Designing a Minibinder for Ribosomal Protein L6

A surface that mixes hydrocarbon, charge and exposed backbone poses a chemical problem: a binder must cover the nonpolar parts while supplying partners for any polar groups it takes out of water. The site considered here, on 50S ribosomal protein L6 from a Candidatus Woesearchaeota archaeon, is such a surface, built from helix, strand and loop. The binder is a helical protein of 90 residues.

Target sequence: MEKKKLKLDREVKIPSGVDVVIDNYMLKFKGPKGEVIKDFTNPRLIITKKDNAISISSPMQKQTKRDKMFINTCVSIINGLILGVLNGYEAKMKICSGHFPMAVSIDNKIFVVKNFLGEKVPRKIGLFEGVNVKLDGEIVKLSGCDKEKVGLAASIIERLCKIKNRDLRVFQDGIWITQKAHEVKNG

Starting binder: YIIEEVIREMEEFSKNKKEVKKFFRELLREFEGRNTWIYSFIQVILVGIEEDDDDDEEIIKILAKFLSMSSRENREEMIEIIEKLLKLLK

A model of the two together, with the target as the first chain:
Amino acid sequence: MEKKKLKLDREVKIPSGVDVVIDNYMLKFKGPKGEVIKDFTNPRLIITKKDNAISISSPMQKQTKRDKMFINTCVSIINGLILGVLNGYEAKMKICSGHFPMAVSIDNKIFVVKNFLGEKVPRKIGLFEGVNVKLDGEIVKLSGCDKEKVGLAASIIERLCKIKNRDLRVFQDGIWITQKAHEVKNG
Amino acid sequence: YIIEEVIREMEEFSKNKKEVKKFFRELLREFEGRNTWIYSFIQVILVGIEEDDDDDEEIIKILAKFLSMSSRENREEMIEIIEKLLKLLK
Repeated sequence: MEKKKLKLDREVKIPSGVDVVIDNYMLKFKGPKGEVIKDFTNPRLIITKKDNAISISSPMQKQTKRDKMFINTCVSIINGLILGVLNGYEAKMKICSGHFPMAVSIDNKIFVVKNFLGEKVPRKIGLFEGVNVKLDGEIVKLSGCDKEKVGLAASIIERLCKIKNRDLRVFQDGIWITQKAHEVKNG
Repeated sequence: YIIEEVIREMEEFSKNKKEVKKFFRELLREFEGRNTWIYSFIQVILVGIEEDDDDDEEIIKILAKFLSMSSRENREEMIEIIEKLLKLLK
């Protein structure tokens, strides 16, 4: 008896203004807000380009719920990247200092926090290619075409200044996410 | 699979704090100015080790995102780093 294949195949339509190039599992997205390259390597996925769409399917003869999850996740990420190169993603953080004014700077793709709670050794974290970080007074603005990358950058900055062995009700010092990564809407 | 196994070993790293800190501090100096992705990966590990272990779930989520979002080249190097550490701890 022939095994019945589940209909898990999905398509993502490529809107006008976005160009997608597929090289094996490497997808390059180009749009008005920039370009992003993402590695979708997964032996349980087939990703191909048809005219104005990206086709995502499973090479397996017997497909599982996990294969459905892989396809759906891939579709979600691709849709997010398309929106990212069209409109861009933005996140915002706030620099909160109490007793010890912290000095925040960016030096050659390194995010630097000096004088955090009076500490003499600066706290440092690397910034990612494709994520633009701007300091605007006490506001940290993050932007990019990849929502997850913008979100990750914000998360590591927030964690960089984690307070340990202090009463957090009294010490609110840190760099905190005030707006999570979201699509920038211009209309 | 190997990435998930590496993440699960992070809790074991906190139990050998002195040796793991020394290893990663030396690596941190090596990658400063070379590769900001790997530099940040190492720094997240170091911050997690220097805190009490009770916050491991959040750190594991961040490191999982690091590994899943990495280029193939960066992912391979991060896995090599962790594998070298595991050999030294045996």

All structures and binding outcomes here are computed, and no affinity has been measured. Each round makes one or two replacements in the incumbent, the best design so far, and compares the variant with it. Residues numbered above 100 belong to the target, and the rest to the binder unless stated otherwise.

Round 1. Trp37Asp replaces an indole in helix 3 that lies against the target's Phe128, Lys149 and Leu152. The prediction is a large loss of affinity, and the incumbent stays. The variant cannot be placed reliably on the target. A short carboxylate probably cannot cover this largely nonpolar patch, and burying it would cost hydration.

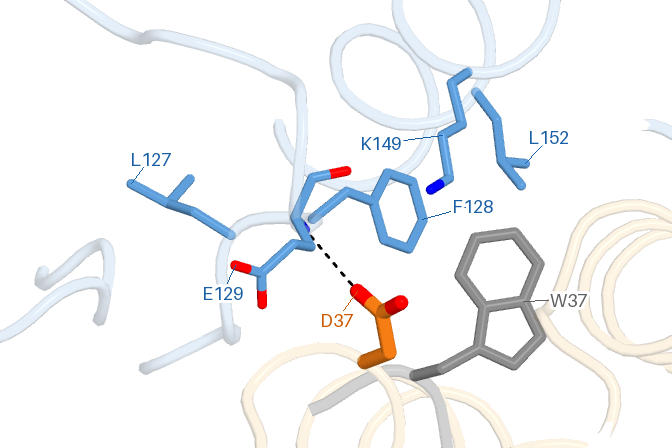
Trp37Asp near target Phe128, Lys149 and Leu152, with the old side chain gray, the new one orange and target residues blue. Throughout, dashed lines are the polar contacts of just the one model drawn; a bond that most other predictions lack is treated as absent in the text.

Round 2. Glu51Phe changes a helix 3 residue that forms a salt bridge with Arg159 and touches Lys162 and Lys164. If it is introduced, binding is expected to weaken, so it is set aside. No dependable bound arrangement emerges. The likely cost is the loss of a negative charge among these basic side chains.

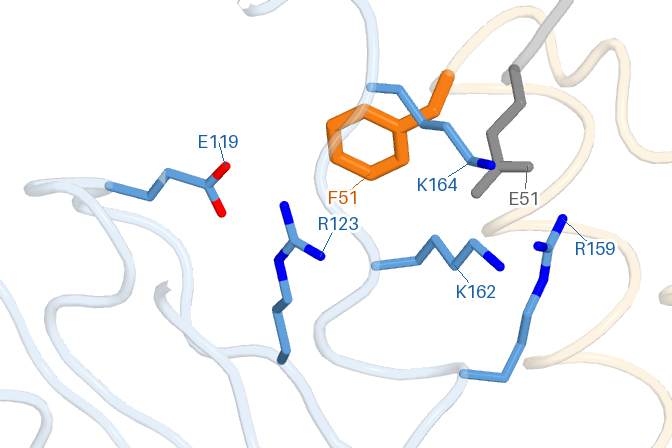
Glu51Phe with target Arg159, Lys162 and Lys164.

Round 3. Tyr1Phe alters the terminus, which has no lasting target contact, while Tyr39Trp enlarges a helix 3 ring resting on Ile110, Ile125 and Gly126. With both in place, the binder is predicted to hold more loosely, and neither is kept. Its position on the target becomes uncertain. The indole may fit poorly against the strands, although the pair does not isolate that effect.

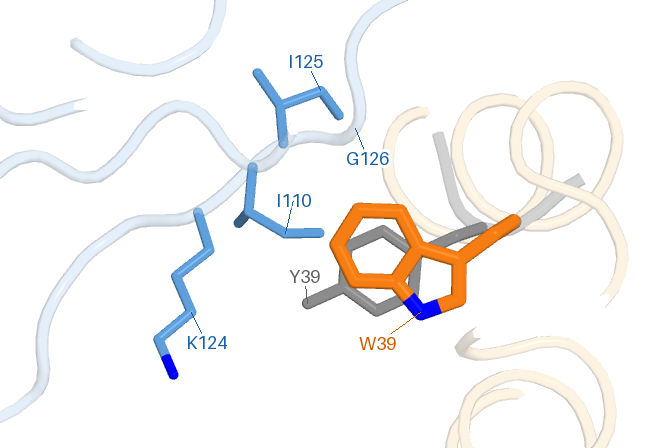
Tyr39Trp with target Ile110, Ile125 and Gly126.

Round 4. Arg72Gln removes a charge from helix 5, at a position with no persistent target contact. The computed result is no real difference in affinity, and the incumbent stands. Glutamine also stays clear of the target, which suggests that this charge contributes little.

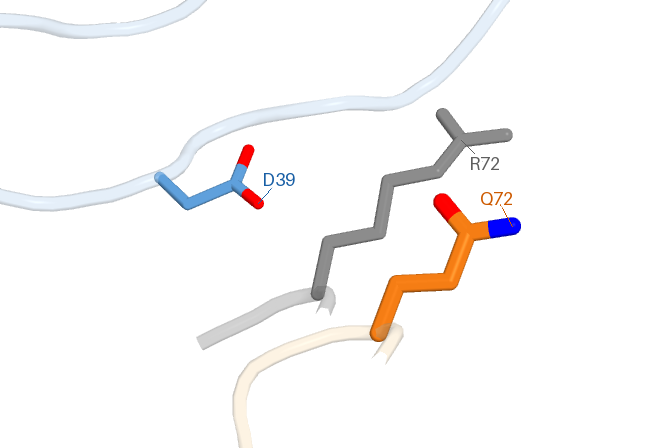
Arg72Gln with the target's Asp39.

Round 5. Thr36Ala shortens a helix 3 residue that touches Gly126 and hydrogen-bonds to the Leu127 backbone; Ser68Arg lengthens a helix 4 residue that does not engage the target. If both are made, predicted binding improves, and this variant becomes the incumbent. Ala36 gives up the hydrogen bond but meets both Gly126 and Phe128, while Arg68 forms a salt bridge with Glu148. The helix-favoring methyl group, the new ion pair or both could be responsible.

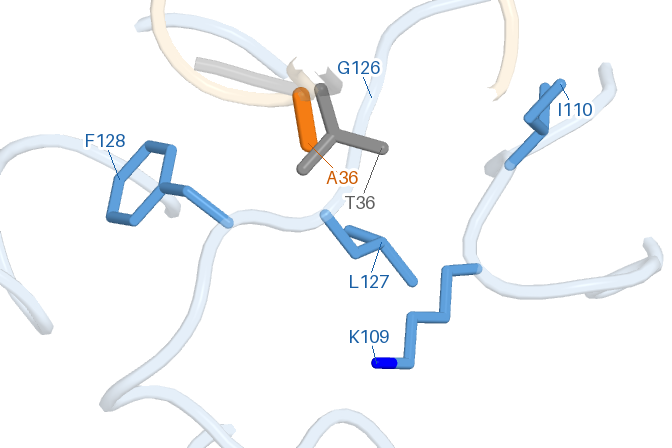
Thr36Ala with target Gly126, Leu127 and Phe128.

Round 6. Glu32Trp replaces a loop residue that touches Ile110 and pairs with Lys124, and Val47Asn replaces a helix 3 residue that only grazes Arg159. Once changed, the binder is expected to bind far more loosely, and the pair is dropped. The model settles on no trustworthy complex. Losing the salt bridge and placing an amide, a poor helix former, at position 47 are both plausible costs.

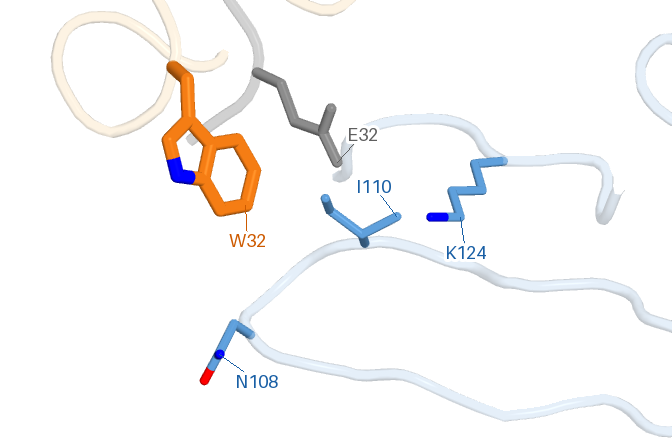
Glu32Trp with target Ile110 and Lys124.

Round 7. Gln43Phe removes a helix 3 amide that hydrogen-bonds to the Lys124 backbone and lies against Lys124 and Ile125. The model points to lower affinity, and glutamine stays. The ring reaches Ile125, Arg159 and Leu160 but cannot make the hydrogen bond, and Glu32 loses its salt bridge. Added nonpolar contact apparently fails to repay these polar losses.

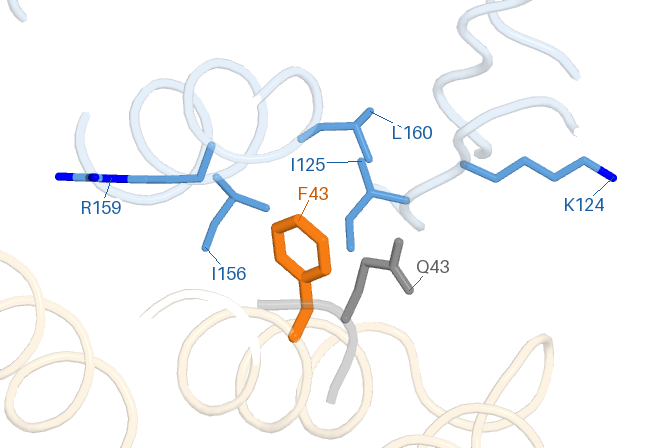
Gln43Phe with target Lys124, Ile125, Arg159 and Leu160.

Round 8. Lys61Arg and Phe66Ile both fall in helix 4, where Lys61 has no regular target partner and Phe66 covers Leu152 and Ile156. If they are introduced, binding is predicted to strengthen, and both are carried forward. Arg61 remains uninvolved, and Ile66 keeps the same partners. Trp37 gains contact with Lys149, Ser40 with Phe128 and Gln43 with Leu160, though Tyr39 and Met69 lose some packing. A smaller residue at 66 may let the helices settle differently, but neither replacement is tested alone.

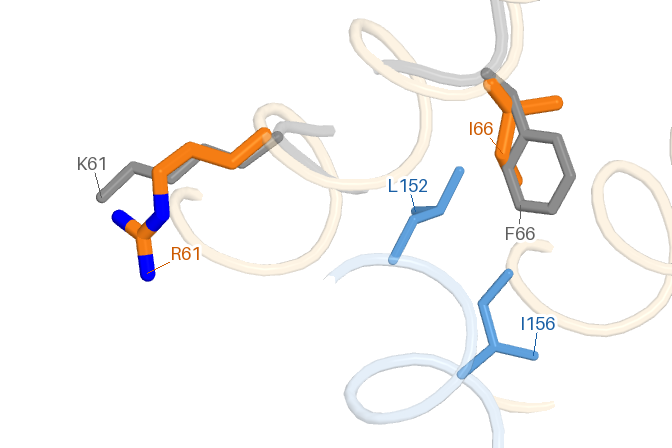
Phe66Ile and Lys61Arg with target Leu152 and Ile156.

Round 9. Glu50Arg reverses the charge of a helix 3 residue that just brushes Lys164. The variant is modelled as binding more loosely and is not retained. Arg50 lies close to Arg123, and repulsion between the two is the likely reason. Even a lightly touching residue can respond to nearby charge.

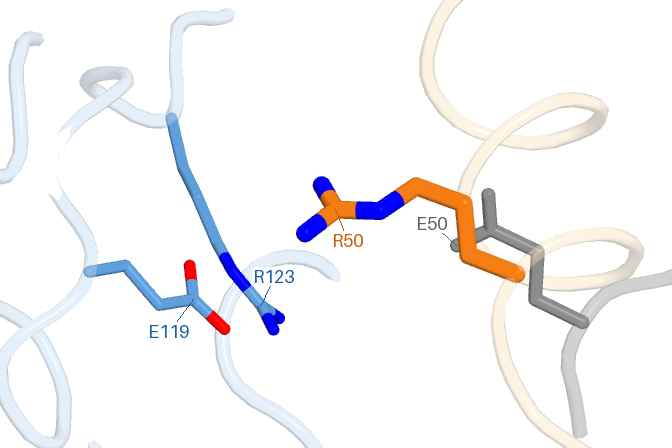
Glu50Arg with target Glu119 and Arg123.

Round 10. Tyr39Leu exchanges the helix 3 ring, now resting on Ile125, for a branched aliphatic group. The forecast is a loss of affinity, so tyrosine remains. Leucine only skims Ile125 and Gly126, and Gln43 loses its hydrogen bond to the Lys124 backbone. Taken with round 3, this suggests that tyrosine's particular shape matters more than hydrophobicity alone.

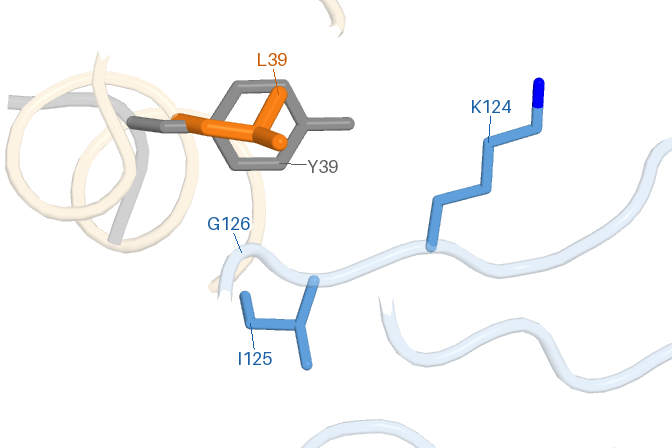
Tyr39Leu with target Lys124, Ile125 and Gly126.

Round 11. Ser40Asn changes a small helix 3 residue that currently touches Phe128 and Ile156. If it is made, computed binding improves, giving a new incumbent. Asn40 keeps contact with Ile156, lies against Gly126 and hydrogen-bonds to that residue's backbone. Serine makes such a bond in the starting design, and the longer amide probably restores it by reaching the strand more easily.

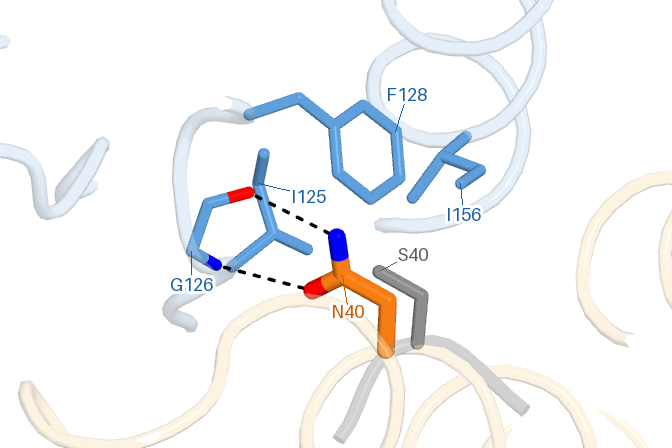
Ser40Asn with target Gly126, Phe128 and Ile156.

Round 12. Tyr1Ser removes the ring from the terminal residue, which has no sustained contact with the target. The resulting binder is predicted to bind more tightly and becomes the incumbent. Serine makes no sustained contact either, so the interface does not explain the gain.

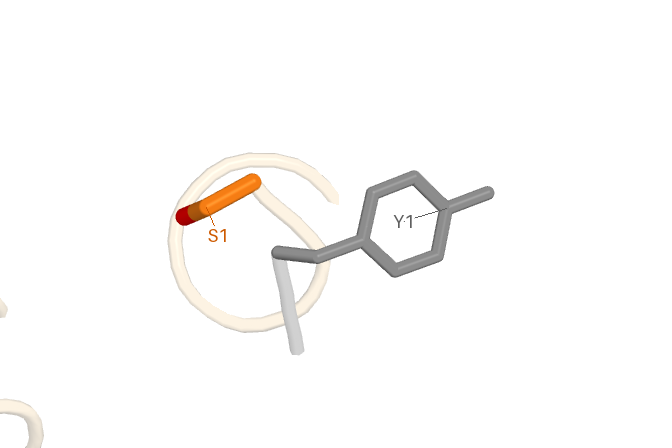
Tyr1Ser, with no target residue near enough to draw.

Round 13. Asp52Pro alters a loop residue that rests against Lys164. The expectation is essentially unchanged affinity, and aspartate is retained. Proline leaves the target, and Glu51 loses a salt bridge with Arg123, while Glu58 gains one with Lys162 and Val47 meets Leu160. These and other shifts may roughly cancel.

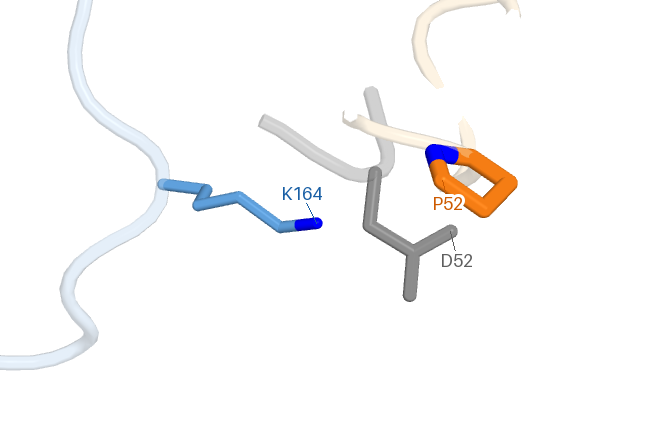
Asp52Pro with target Lys164.

Round 14. Val47Tyr enlarges a helix 3 residue at the fringe of Arg159, Leu160 and Lys162; Lys65Glu reverses the charge of a helix 4 residue lying on Leu152. If both are introduced, binding is expected to improve, and the incumbent takes them on. Tyr47 lies against Arg123 and Leu160 and hydrogen-bonds to the Lys124 backbone, whereas Glu65 scarcely reaches Leu152. The phenol plausibly fills space while satisfying a polar group, but added negative charge may also help near so basic a site.

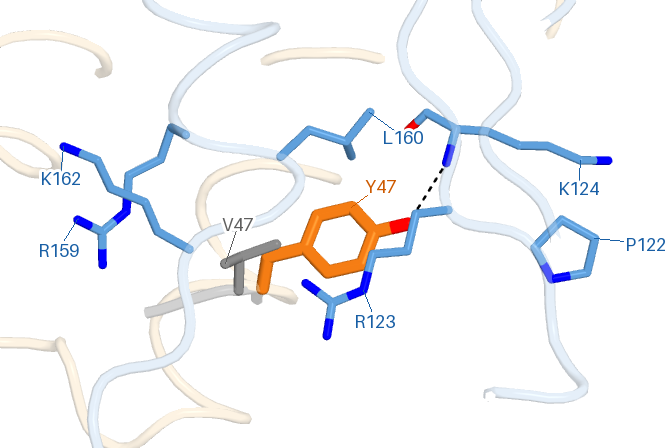
Val47Tyr with target Arg123, Lys124 and Leu160.

Round 15. Tyr39Asp and Glu51Tyr both lie in helix 3, where Tyr39 now spans Ile110, Lys124, Ile125 and Gly126, and Glu51 pairs with Arg123 and touches Ile163. Together they are predicted to bind much more loosely and are discarded. Asp39 hydrogen-bonds to the Gly126 backbone, and Tyr51 touches and hydrogen-bonds to Arg123. These bonds seem poor compensation for a broad ring contact and a salt bridge, consistent with rounds 2 and 10.

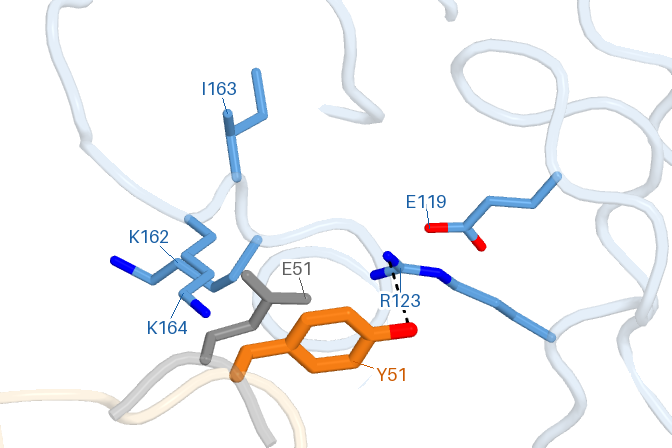
Glu51Tyr with target Arg123, Lys162 and Ile163.

Round 16. Glu65Asn changes the helix 4 residue at the edge of Leu152, and Arg72Gly removes a helix 5 side chain that now grazes the target's Thr41. The computed verdict is weaker binding, and the incumbent stays. Asn65 meets Leu152 more fully and Gly72 loses touch, while both Gln43 and Tyr47 lose their bonds to the Lys124 backbone. Since round 4 tolerates removal of the arginine, the poor helix propensity of the new residues is one possible cause.

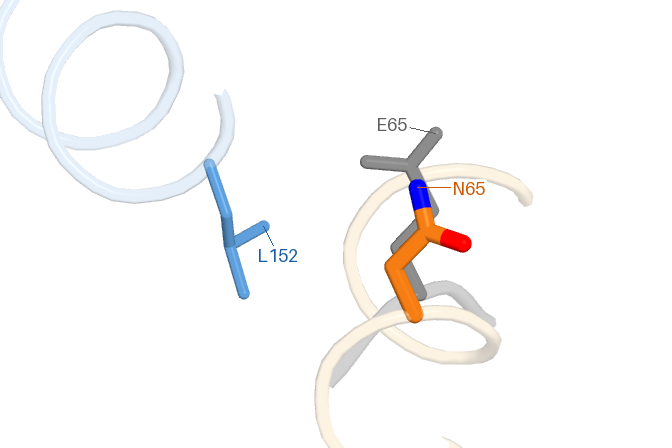
Glu65Asn with target Leu152.

Round 17. Glu58Lys reverses a helix 4 charge that sits near Glu158 and forms salt bridges with Arg159 and Lys162. If it is made, predicted binding weakens, so glutamate is kept. Lys58 lies against the like-charged Arg159, and the salt bridges disappear. The basic pair appears to matter more here than the neighboring acid.

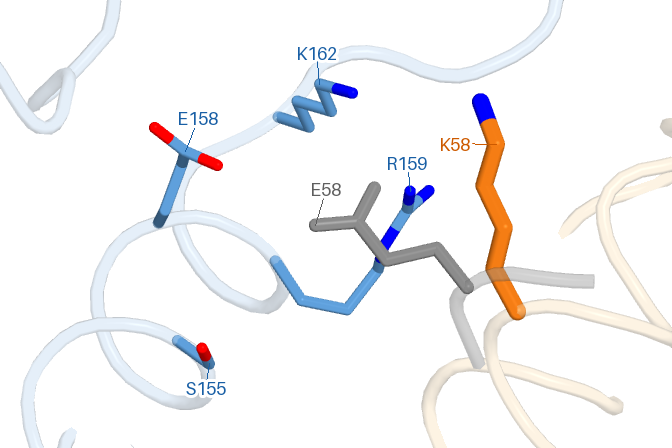
Glu58Lys with target Glu158, Arg159 and Lys162.

Round 18. Ile59Gln and Ile62Gln put amides into helix 4, where Ile59 touches Arg159 and Ile62 covers Ser155, Ile156 and Arg159. So altered, the binder is expected to hold more loosely, and the isoleucines remain. Both glutamines still touch Arg159, and Gln62 also meets Ile156 and hydrogen-bonds to the Ser155 backbone. Hydrocarbon probably suits Ile156 and the arginine's aliphatic stem better, though the two effects cannot be separated.

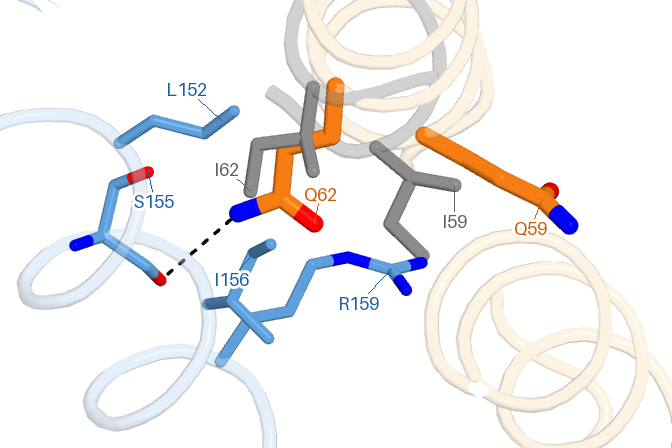
Ile62Gln and Ile59Gln with target Ser155, Ile156 and Arg159.

The best design overall is the incumbent from round 14, carrying Tyr1Ser, Thr36Ala, Ser40Asn, Val47Tyr, Lys61Arg, Lys65Glu, Phe66Ile and Ser68Arg. It is predicted to bind far better than the starting design, and its interface is modelled with confidence.

Final binder: SIIEEVIREMEEFSKNKKEVKKFFRELLREFEGRNAWIYNFIQVILYGIEEDDDDDEEIIRILAEILRMSSRENREEMIEIIEKLLKLLK

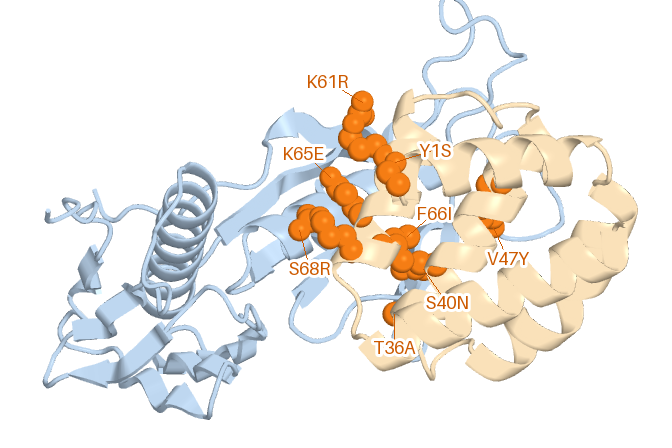
The final complex, with the target pale blue, the binder pale orange and side chains that differ from the start as orange spheres.

The predictions favor a binder that gives each part of this site its own chemistry. The nonpolar patch around Phe128, Leu152 and Ile156 suits a large aromatic at binder position 37, accompanied by Ala36, Ile62, Ile66 and Met69. The strand from Lys124 to Gly126 suits a tyrosine ring at 39 and side chains that hydrogen-bond to its backbone: Asn40, Gln43 and Tyr47. The basic residues Arg123, Lys124, Arg159, Lys162 and Lys164 are met by Glu32, Glu51, Glu58 and the aspartate-rich loop, with Ile59 lying along Arg159, while Arg68 answers Glu148. Support for the choices at 32, 36, 47, 59, 62, 66 and 68 comes from paired replacements and is less certain.

The predictions disfavor positive charge at 50 or 58, an aromatic in place of the acid at 51 or the amide at 43, and leucine at 39. Above all, they argue against trading the broad nonpolar contact at 37, and probably that at 39, for a short carboxylate.